# Fitting a nanobody to the N-terminal domain of TrmE

An exposed leucine on a β-strand marks this site, a hydrophobic knob around which several nanobody side chains gather. It belongs to the target, a GTP-binding protein TrmE N-terminal domain-containing protein from Bacteroidota. All structures and binding effects here are computed, and only experiments could confirm them.

Target sequence: MDRSTIAAVSTPPGVGALAVLRLSGDDAFAIADKIFKSPSHKKLSLQKPNTLHFGTINDGEKIIDEVIVSLFKAPHSYTGENSIEISCHGSVYIQQKILELLITSGARLAKTGRVYAKGRS

Starting nanobody: EVQLVESGGGLVQPGGSLRLSCTTSTSNIRELYMGWYRQAPGKQRELVASIWRGGNIGYADSMKGRFTISRDNARNTVFLEMNNLTTEDTAVYYCNALVRDDDGDDEGYWGQGTQVTVSS

Modelled complex:
Amino acid sequence: MDRSTIAAVSTPPGVGALAVLRLSGDDAFAIADKIFKSPSHKKLSLQKPNTLHFGTINDGEKIIDEVIVSLFKAPHSYTGENSIEISCHGSVYIQQKILELLITSGARLAKTGRVYAKGRS
Amino acid sequence: EVQLVESGGGLVQPGGSLRLSCTTSTSNIRELYMGWYRQAPGKQRELVASIWRGGNIGYADSMKGRFTISRDNARNTVFLEMNNLTTEDTAVYYCNALVRDDDGDDEGYWGQGTQVTVSS
């Protein structure tokens, strides 16, 4: 019979919640590329659809969070537009800071609180 | 190449529980970024839970504390314990791992998925 001790309890769910920020529109990849960094300096705009990319969101040289970015390119995206989902840690500070960086990089805040890149209008 | 094999899906009644497993072909999975995603028919694949290289764990808000991700490094396995399931949890569940190479680039690997069906 397996009586192995259960490993140490991980971070409780509510504390470690993930947040998702969404960016959609013609400039979505270019805007994300302004704040996303990877060690090899990969450009999200050059990556294939339905791929995931690990990296950091940065305010200049300051790392805000480690993130996973999911890419959806037209026409295969849900909206038919290029779109990006940024999965980050769920703290209010991190979510707000990443949103601010997207907006200062060229996105605009949607009426529903989602972030949309300029274009398609 | 890293291979991922999901198991543990099946048919369950609402309110029931399942434990999904994702076994990797590589060892020392504490060095990987791994996650569970799901895709319901007609929907985009969505993040469910992830465990990060530094040990941080995150859940999509829609899971409302019903799901727990964990890992067993000795078995090269990541688990998703799902409780209080509803019909809205019906989907194919995929395991994903991002492996960082020596240059620091990521290579993403997906499993083939395991079906979870919640119906009365």

Residues are numbered sequentially along each chain, without an antibody numbering scheme. Every edit is to the nanobody, and each variant is compared with its parent, the best design up to that point.

## CDR2, CDR1 and their surroundings

Q: What happens when the CDR2 residue Trp52 is changed to Phe?

A: A large predicted loss follows. Trp52 lies against the target's Leu18, Phe54, Glu66, Val67 and Ile68, whereas the variant has no reliable binding pose. In this parent, the smaller ring may cover too little of that mostly hydrophobic patch.

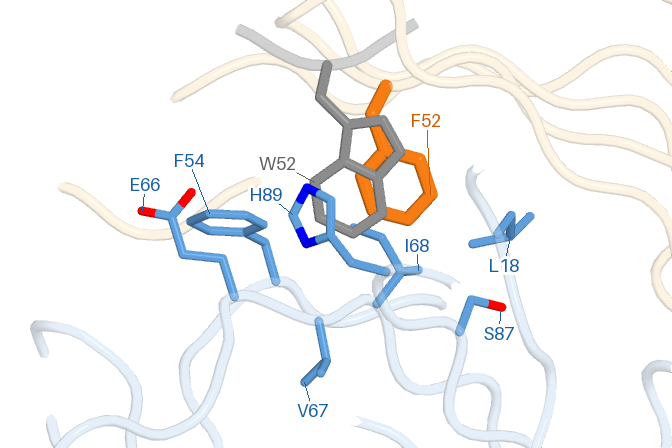
Trp52 to Phe, with the old side chain gray, the new one orange, and target residues including Leu18, Phe54 and Ile68 blue. In every panel, a dashed line is a polar contact in that particular model; the text counts only contacts that most of the models share.

Q: How does Tyr33 to Gly fare together with Tyr59 to Asn?

A: The pair gives a predicted loss. Tyr33 in CDR1 has no consistent target contact, while Tyr59 in CDR2 shares a backbone hydrogen bond with the target's Gly16. The variant's placement is uncertain. A backbone bond needs no particular side chain, so the rings may matter for supporting the loops.

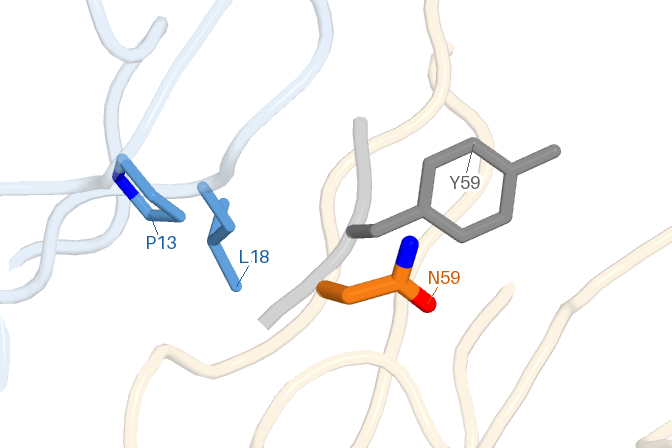
Tyr59 to Asn beside the target's Pro13 and Leu18.

Q: What about Trp52 to Leu with Gly58 to Leu?

A: This is also a predicted loss, with no dependable pose. It removes the broad tryptophan ring and adds bulk where Gly58 makes a backbone hydrogen bond to the target's Gly16. Either edit could be responsible.

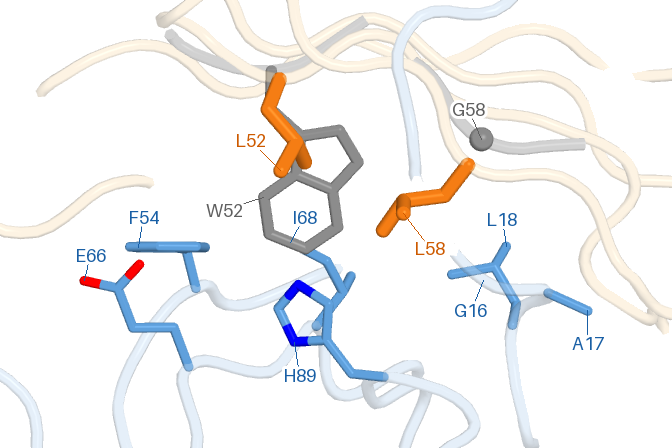
Trp52 to Leu and Gly58 to Leu near the target's Gly16, Leu18, Phe54 and Ile68.

Q: What comes of combining Tyr33 to Arg, Ile57 to Thr and Glu107 to Val?

A: A large predicted gain makes this variant the parent. Arg33 rests on the target's Phe54 and Val107 on its His53, where neither old residue had a steady contact. Thr57, like the isoleucine before it, only grazes the target's Gly16.

Elsewhere in CDR3, Asp105 gains a salt bridge to the target's Lys42, and Asp106 and Gly108 form backbone hydrogen bonds with the target's Phe54 and Leu52, respectively. Trp52 lets go of the target's Glu66 and Val67. Valine favors extended backbones and may help CDR3 pair with the target strand, but no edit can be credited alone.

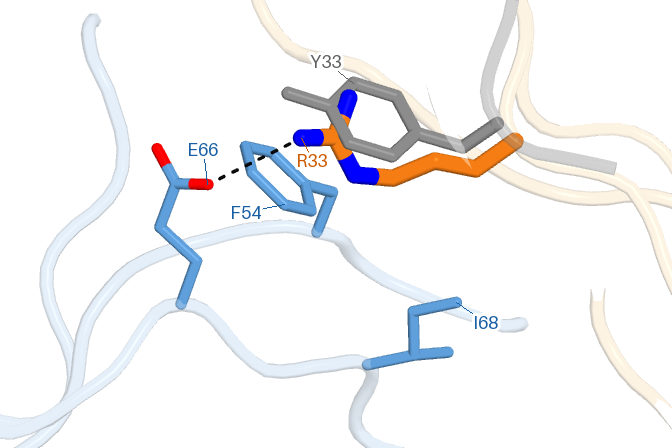
Tyr33 to Arg with the target's Phe54, Glu66 and Ile68.

## CDR3 and the target's Ser38 to Lys42 loop

Q: What is the effect of Asn96 to Gly plus Asp105 to Tyr?

A: The predicted loss is large. In the parent, Asn96 sits against the target's Leu52, and Asp105 hydrogen bonds to the target's Ser38 and Ser40 while pairing with its Lys42. The variant cannot be placed reliably, plausibly because it gives up both a packing side chain and a negative charge.

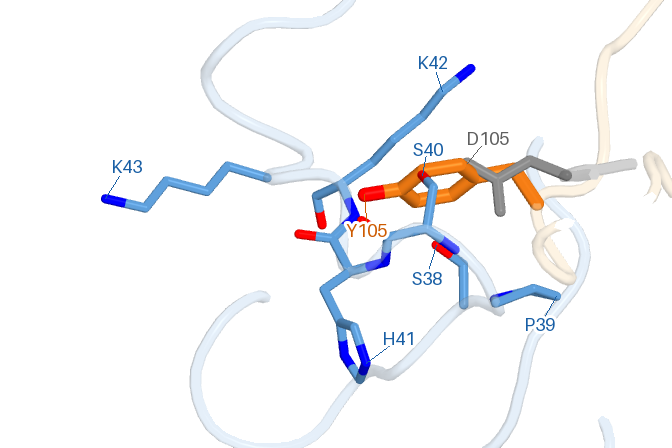
Asp105 to Tyr, overlaid on the parent's pose, by the target's Ser38, Ser40 and Lys42.

Q: How do Trp52 to Leu, Asp103 to Asn and Gly104 to Ile do together?

A: They bring a large predicted loss and an uncertain pose. In this parent Trp52 leans on the target's Leu18, while Asp103 and Gly104 merely brush its Ser40 and Pro39. Isoleucine might hinder a turn that glycine allows, though the three effects cannot be separated.

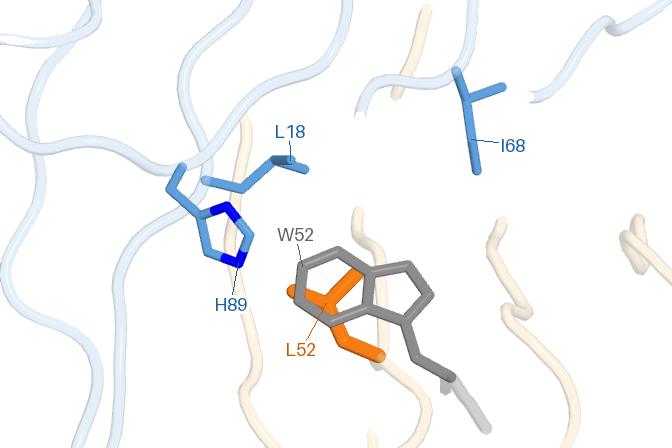
Trp52 to Leu near the target's Leu18, Ile68 and His89.

Q: What does the charge reversal Asp101 to Lys do?

A: It causes a large predicted loss. Neither side chain holds a target contact, and Asp103 even gains one with the target's Ser40, so the contacts do not explain the result. Repulsion from the target's Lys42 is one possibility.

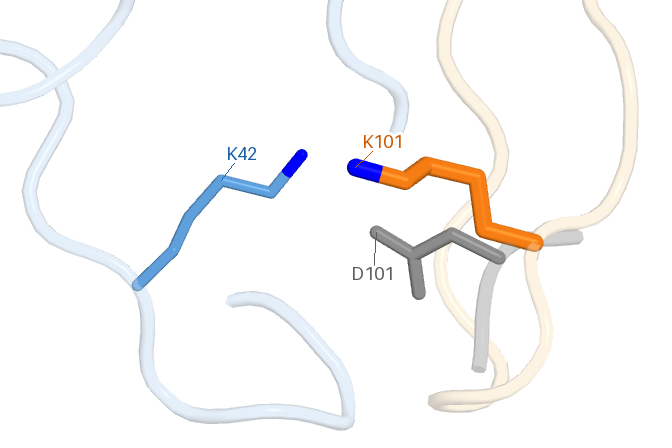
Asp101 to Lys and the target's Lys42.

Q: And Asp105 to Ser, on its own?

A: This single edit yields a large predicted loss, leaving no trustworthy pose. Aspartate can accept several hydrogen bonds from the target's Ser38 and Ser40 while balancing the charge of its Lys42. Serine is polar too, but probably too short and, being neutral, unable to replace the salt bridge.

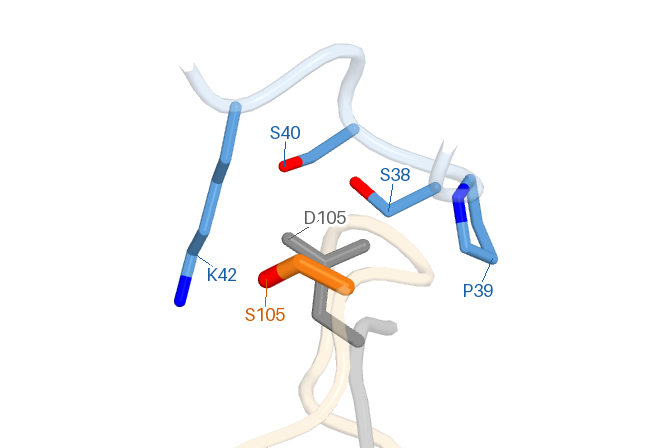
Asp105 to Ser, overlaid on the parent's pose, with the target's Ser38, Ser40 and Lys42.

## The target's strands around Leu52 and Leu18

Q: How does Asp106 to Tyr turn out?

A: The outcome is a large predicted loss. Asp106 lies against the target's Phe54 and pairs with its backbone. Tyrosine could in principle stack on that ring, yet the variant finds no convincing pose. Added bulk or lost charge may disturb the loop.

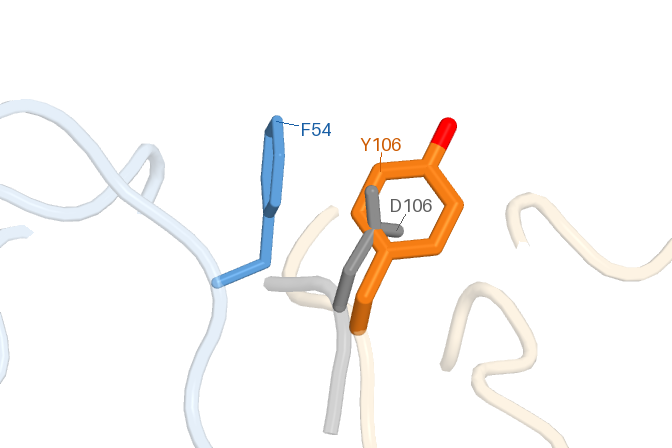
Asp106 to Tyr beside the target's Phe54.

Q: What follows from Tyr109 to Ser?

A: There is a predicted gain, and Ser109 is carried forward. Tyr109 only skims the target's Leu52, and serine lightly touches both that residue and the target's Asn50. Such faint contacts explain little, though a small side chain may let the neighboring backbone settle more easily.

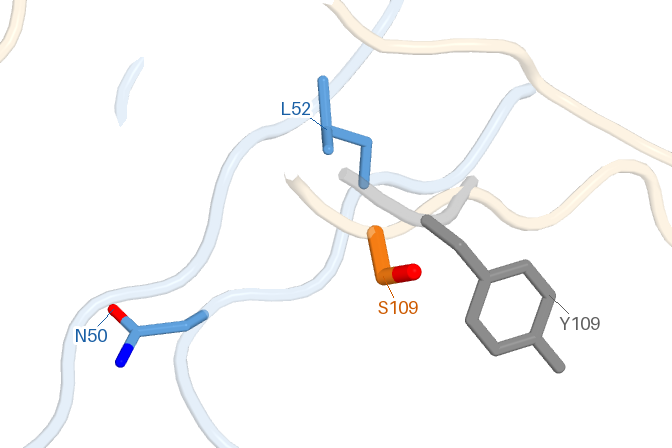
Tyr109 to Ser near the target's Asn50 and Leu52.

Q: What happens with Ser50 to Thr and Gly108 to Ile?

A: Together they produce a large predicted loss, without a reliable pose. The nanobody's Ser50 hardly reaches the target's Leu18, while Gly108 bonds to the backbone of the target's Leu52. A branched side chain could crowd that close pairing, although Thr50 may contribute.

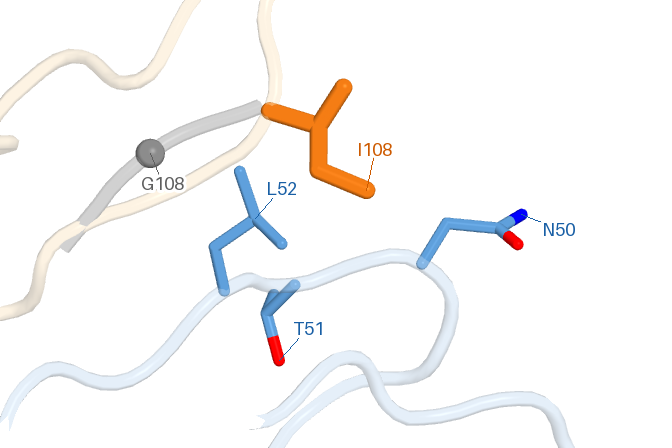
Gly108 to Ile with the target's Asn50, Thr51 and Leu52.

Q: How about Gly58 to Ser with Gly104 to Arg?

A: This variant shows a large predicted loss. Ser58 turns a glancing contact with the target's Leu18 into packing, and Arg104, like glycine, just grazes the target's Pro39. Meanwhile the framework's Leu47 loses contact with the target's Val20. That shift, or a positive charge near the target's lysine-bearing loop, may be the cost.

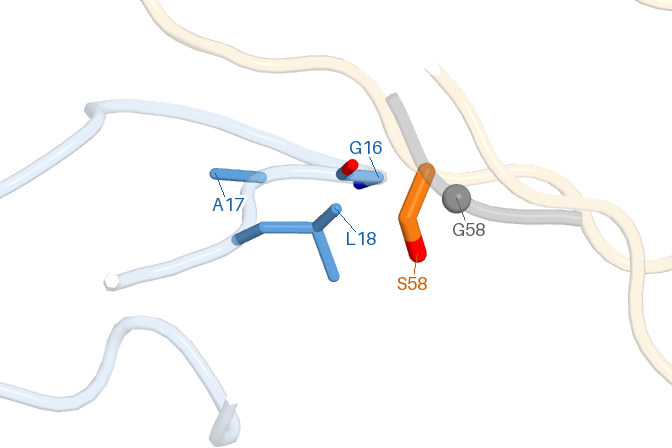
Gly58 to Ser beside the target's Gly16, Ala17 and Leu18.

Q: What does Trp52 to Phe do alongside Asn96 to Asp?

A: The result is a predicted gain, and both edits join the parent. By now Trp52 has no steady target contact, whereas Phe52 meets the target's Leu18. Asp96 keeps asparagine's place against the target's Leu52. Trp110 gains contact with the target's Ser70, while Arg33 and Leu98 leave its Phe54.

Trp52 to Phe alone is a large predicted loss in the starting design. The difference could come from the shifted interface or from Asp96, so an edit's effect in one parent need not carry over to another.

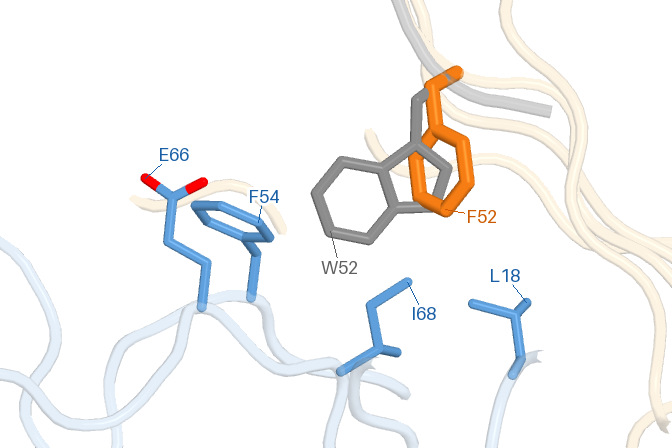
Trp52 to Phe among the target's Leu18, Phe54, Glu66 and Ile68.

## CDR3 beside the target's Lys42 and His53

Q: What comes of Asp103 to Asn, Gly104 to Arg and Asp105 to Val?

A: A large predicted loss results, and the pose becomes uncertain. The first two positions only brush the target in the parent, but valine cannot reproduce the bonds from Asp105 to the target's Ser38, Ser40 and Lys42. The edits also make the loop more positive, which probably suits that lysine poorly.

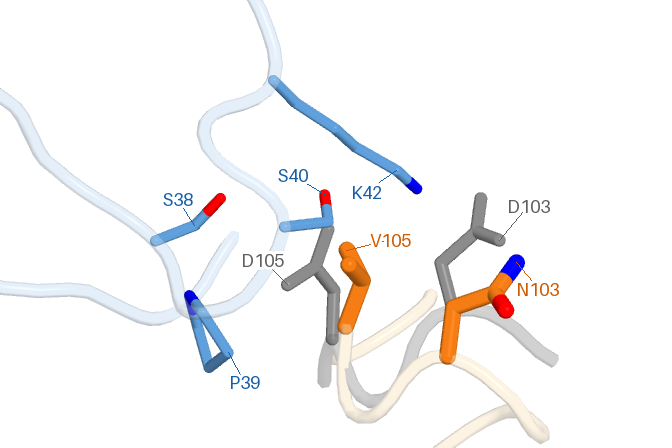
Asp105 to Val and Asp103 to Asn, overlaid on the parent's pose, by the target's Ser38, Pro39, Ser40 and Lys42.

Q: How does Gly108 to Phe fare by itself?

A: It gives a large predicted loss. Glycine pairs with the backbone of the target's Leu52, and the variant has no dependable placement. As with isoleucine here, the likely difficulty is too little room or a backbone shape that favors glycine.

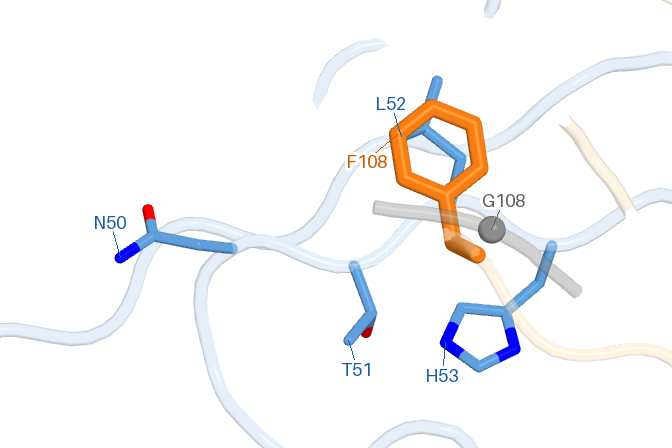
Gly108 to Phe, overlaid on the parent's pose, along the target's Asn50 to His53.

Q: What about Asp105 to His with Val107 to Asp?

A: The predicted loss is again large, with no clear pose. Histidine removes the negative charge facing the target's Lys42, and aspartate replaces the nonpolar group resting on its His53. An acid two positions along apparently does not compensate.

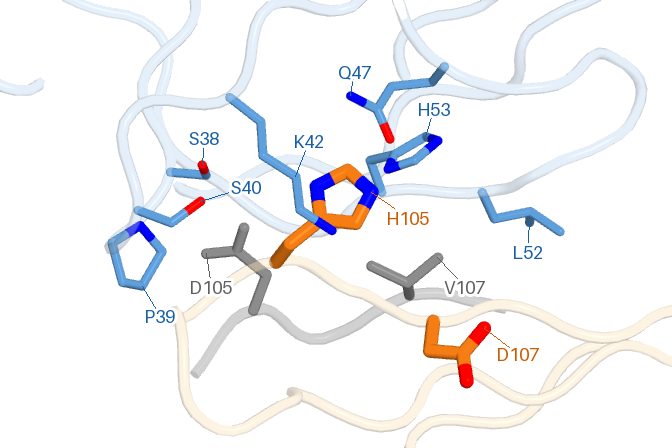
Asp105 to His and Val107 to Asp, overlaid on the parent's pose, near the target's Ser40, Lys42 and His53.

Q: What happens when Val107 to Asp accompanies Arg33 to Tyr and Ser109 to Tyr?

A: The three add up to a large predicted loss. Asp107 trades valine's packing for a hydrogen bond to the target's His53 and a salt bridge to its Lys42. Tyr33 keeps arginine's contact with the target's Ile68 and, like Leu98, picks up its Phe54. Tyr109 skims the target's Leu52.

These added contacts do not account for the loss. Stripping water from Asp107 may cost more than its bonds repay, and Tyr109 undoes an earlier predicted gain.

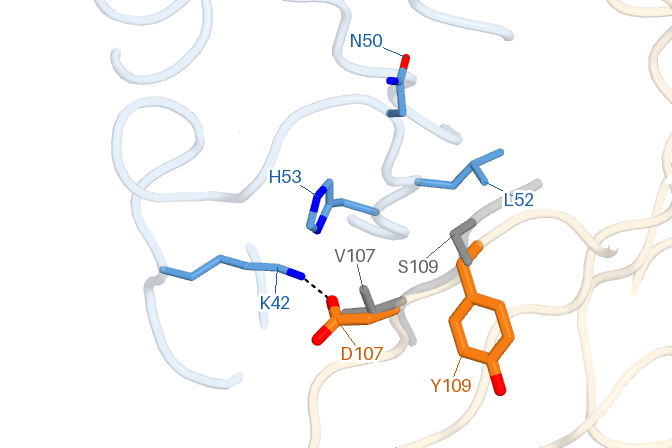
Val107 to Asp and Ser109 to Tyr with the target's Lys42, Asn50, Leu52 and His53.

Q: What is the effect of Asp96 to Arg plus Val107 to Tyr?

A: They lead to a large predicted loss and no reliable pose. The parent's compact side chains fit against the target's Leu52 and His53, respectively, and either larger replacement might push CDR3 off that strand.

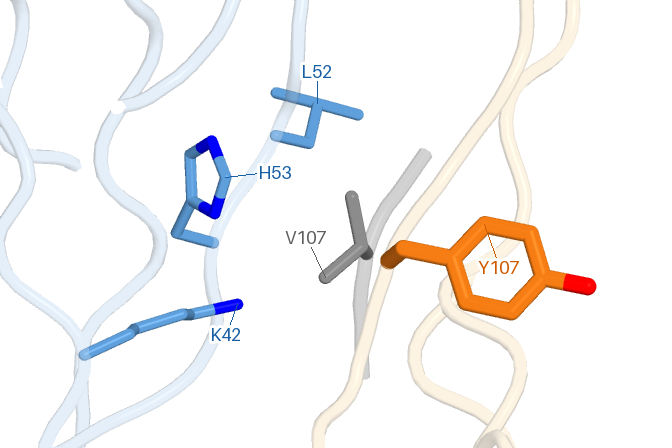
Val107 to Tyr near the target's Lys42, Leu52 and His53.

## The whole interface

The best design carries Tyr33 to Arg, Trp52 to Phe, Ile57 to Thr, Asn96 to Asp, Glu107 to Val and Tyr109 to Ser. It shows a large predicted gain over the start, with a confidently modelled interface.

Its sequence: EVQLVESGGGLVQPGGSLRLSCTTSTSNIRELRMGWYRQAPGKQRELVASIFRGGNTGYADSMKGRFTISRDNARNTVFLEMNNLTTEDTAVYYCDALVRDDDGDDVGSWGQGTQVTVSS

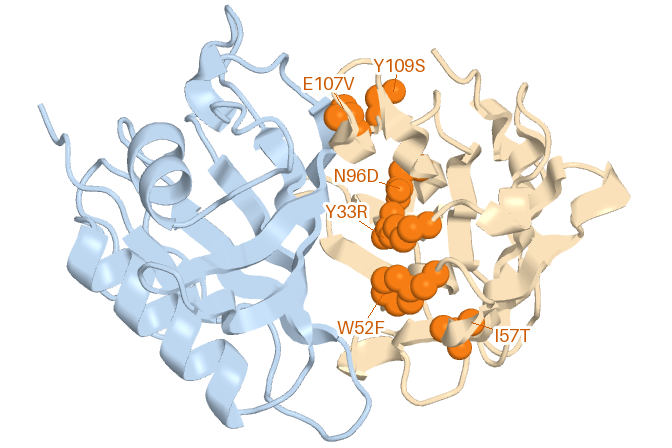
The final complex, with the target pale blue, the nanobody pale orange and side chains that differ from the start as orange spheres.

The predictions favor a CDR3 that pairs with the target's Leu52 to Phe54 strand through the backbones of Asp106 and Gly108, while Asp105 engages the target's Ser38, Ser40 and Lys42. Single edits support keeping those three nanobody residues, along with Asp101 and a small serine at 109. Compact Val107 against the target's His53 is also favored, though that evidence comes from combined edits, as it does for Arg33, Phe52, Thr57 and Asp96.

Packing completes the modelled interface. Tyr37, Asp96, Leu98 and Trp110 surround the target's Leu52, and Arg33 rests on its Ile68. Leu47 and the aromatic Phe52 cover the target's Leu18, whose backbone pairs with that of the nanobody's Tyr59. The predictions argue against bulky residues at nanobody positions 106 and 108, added positive charge in the acidic stretch of CDR3, and giving up the carboxylate at 105.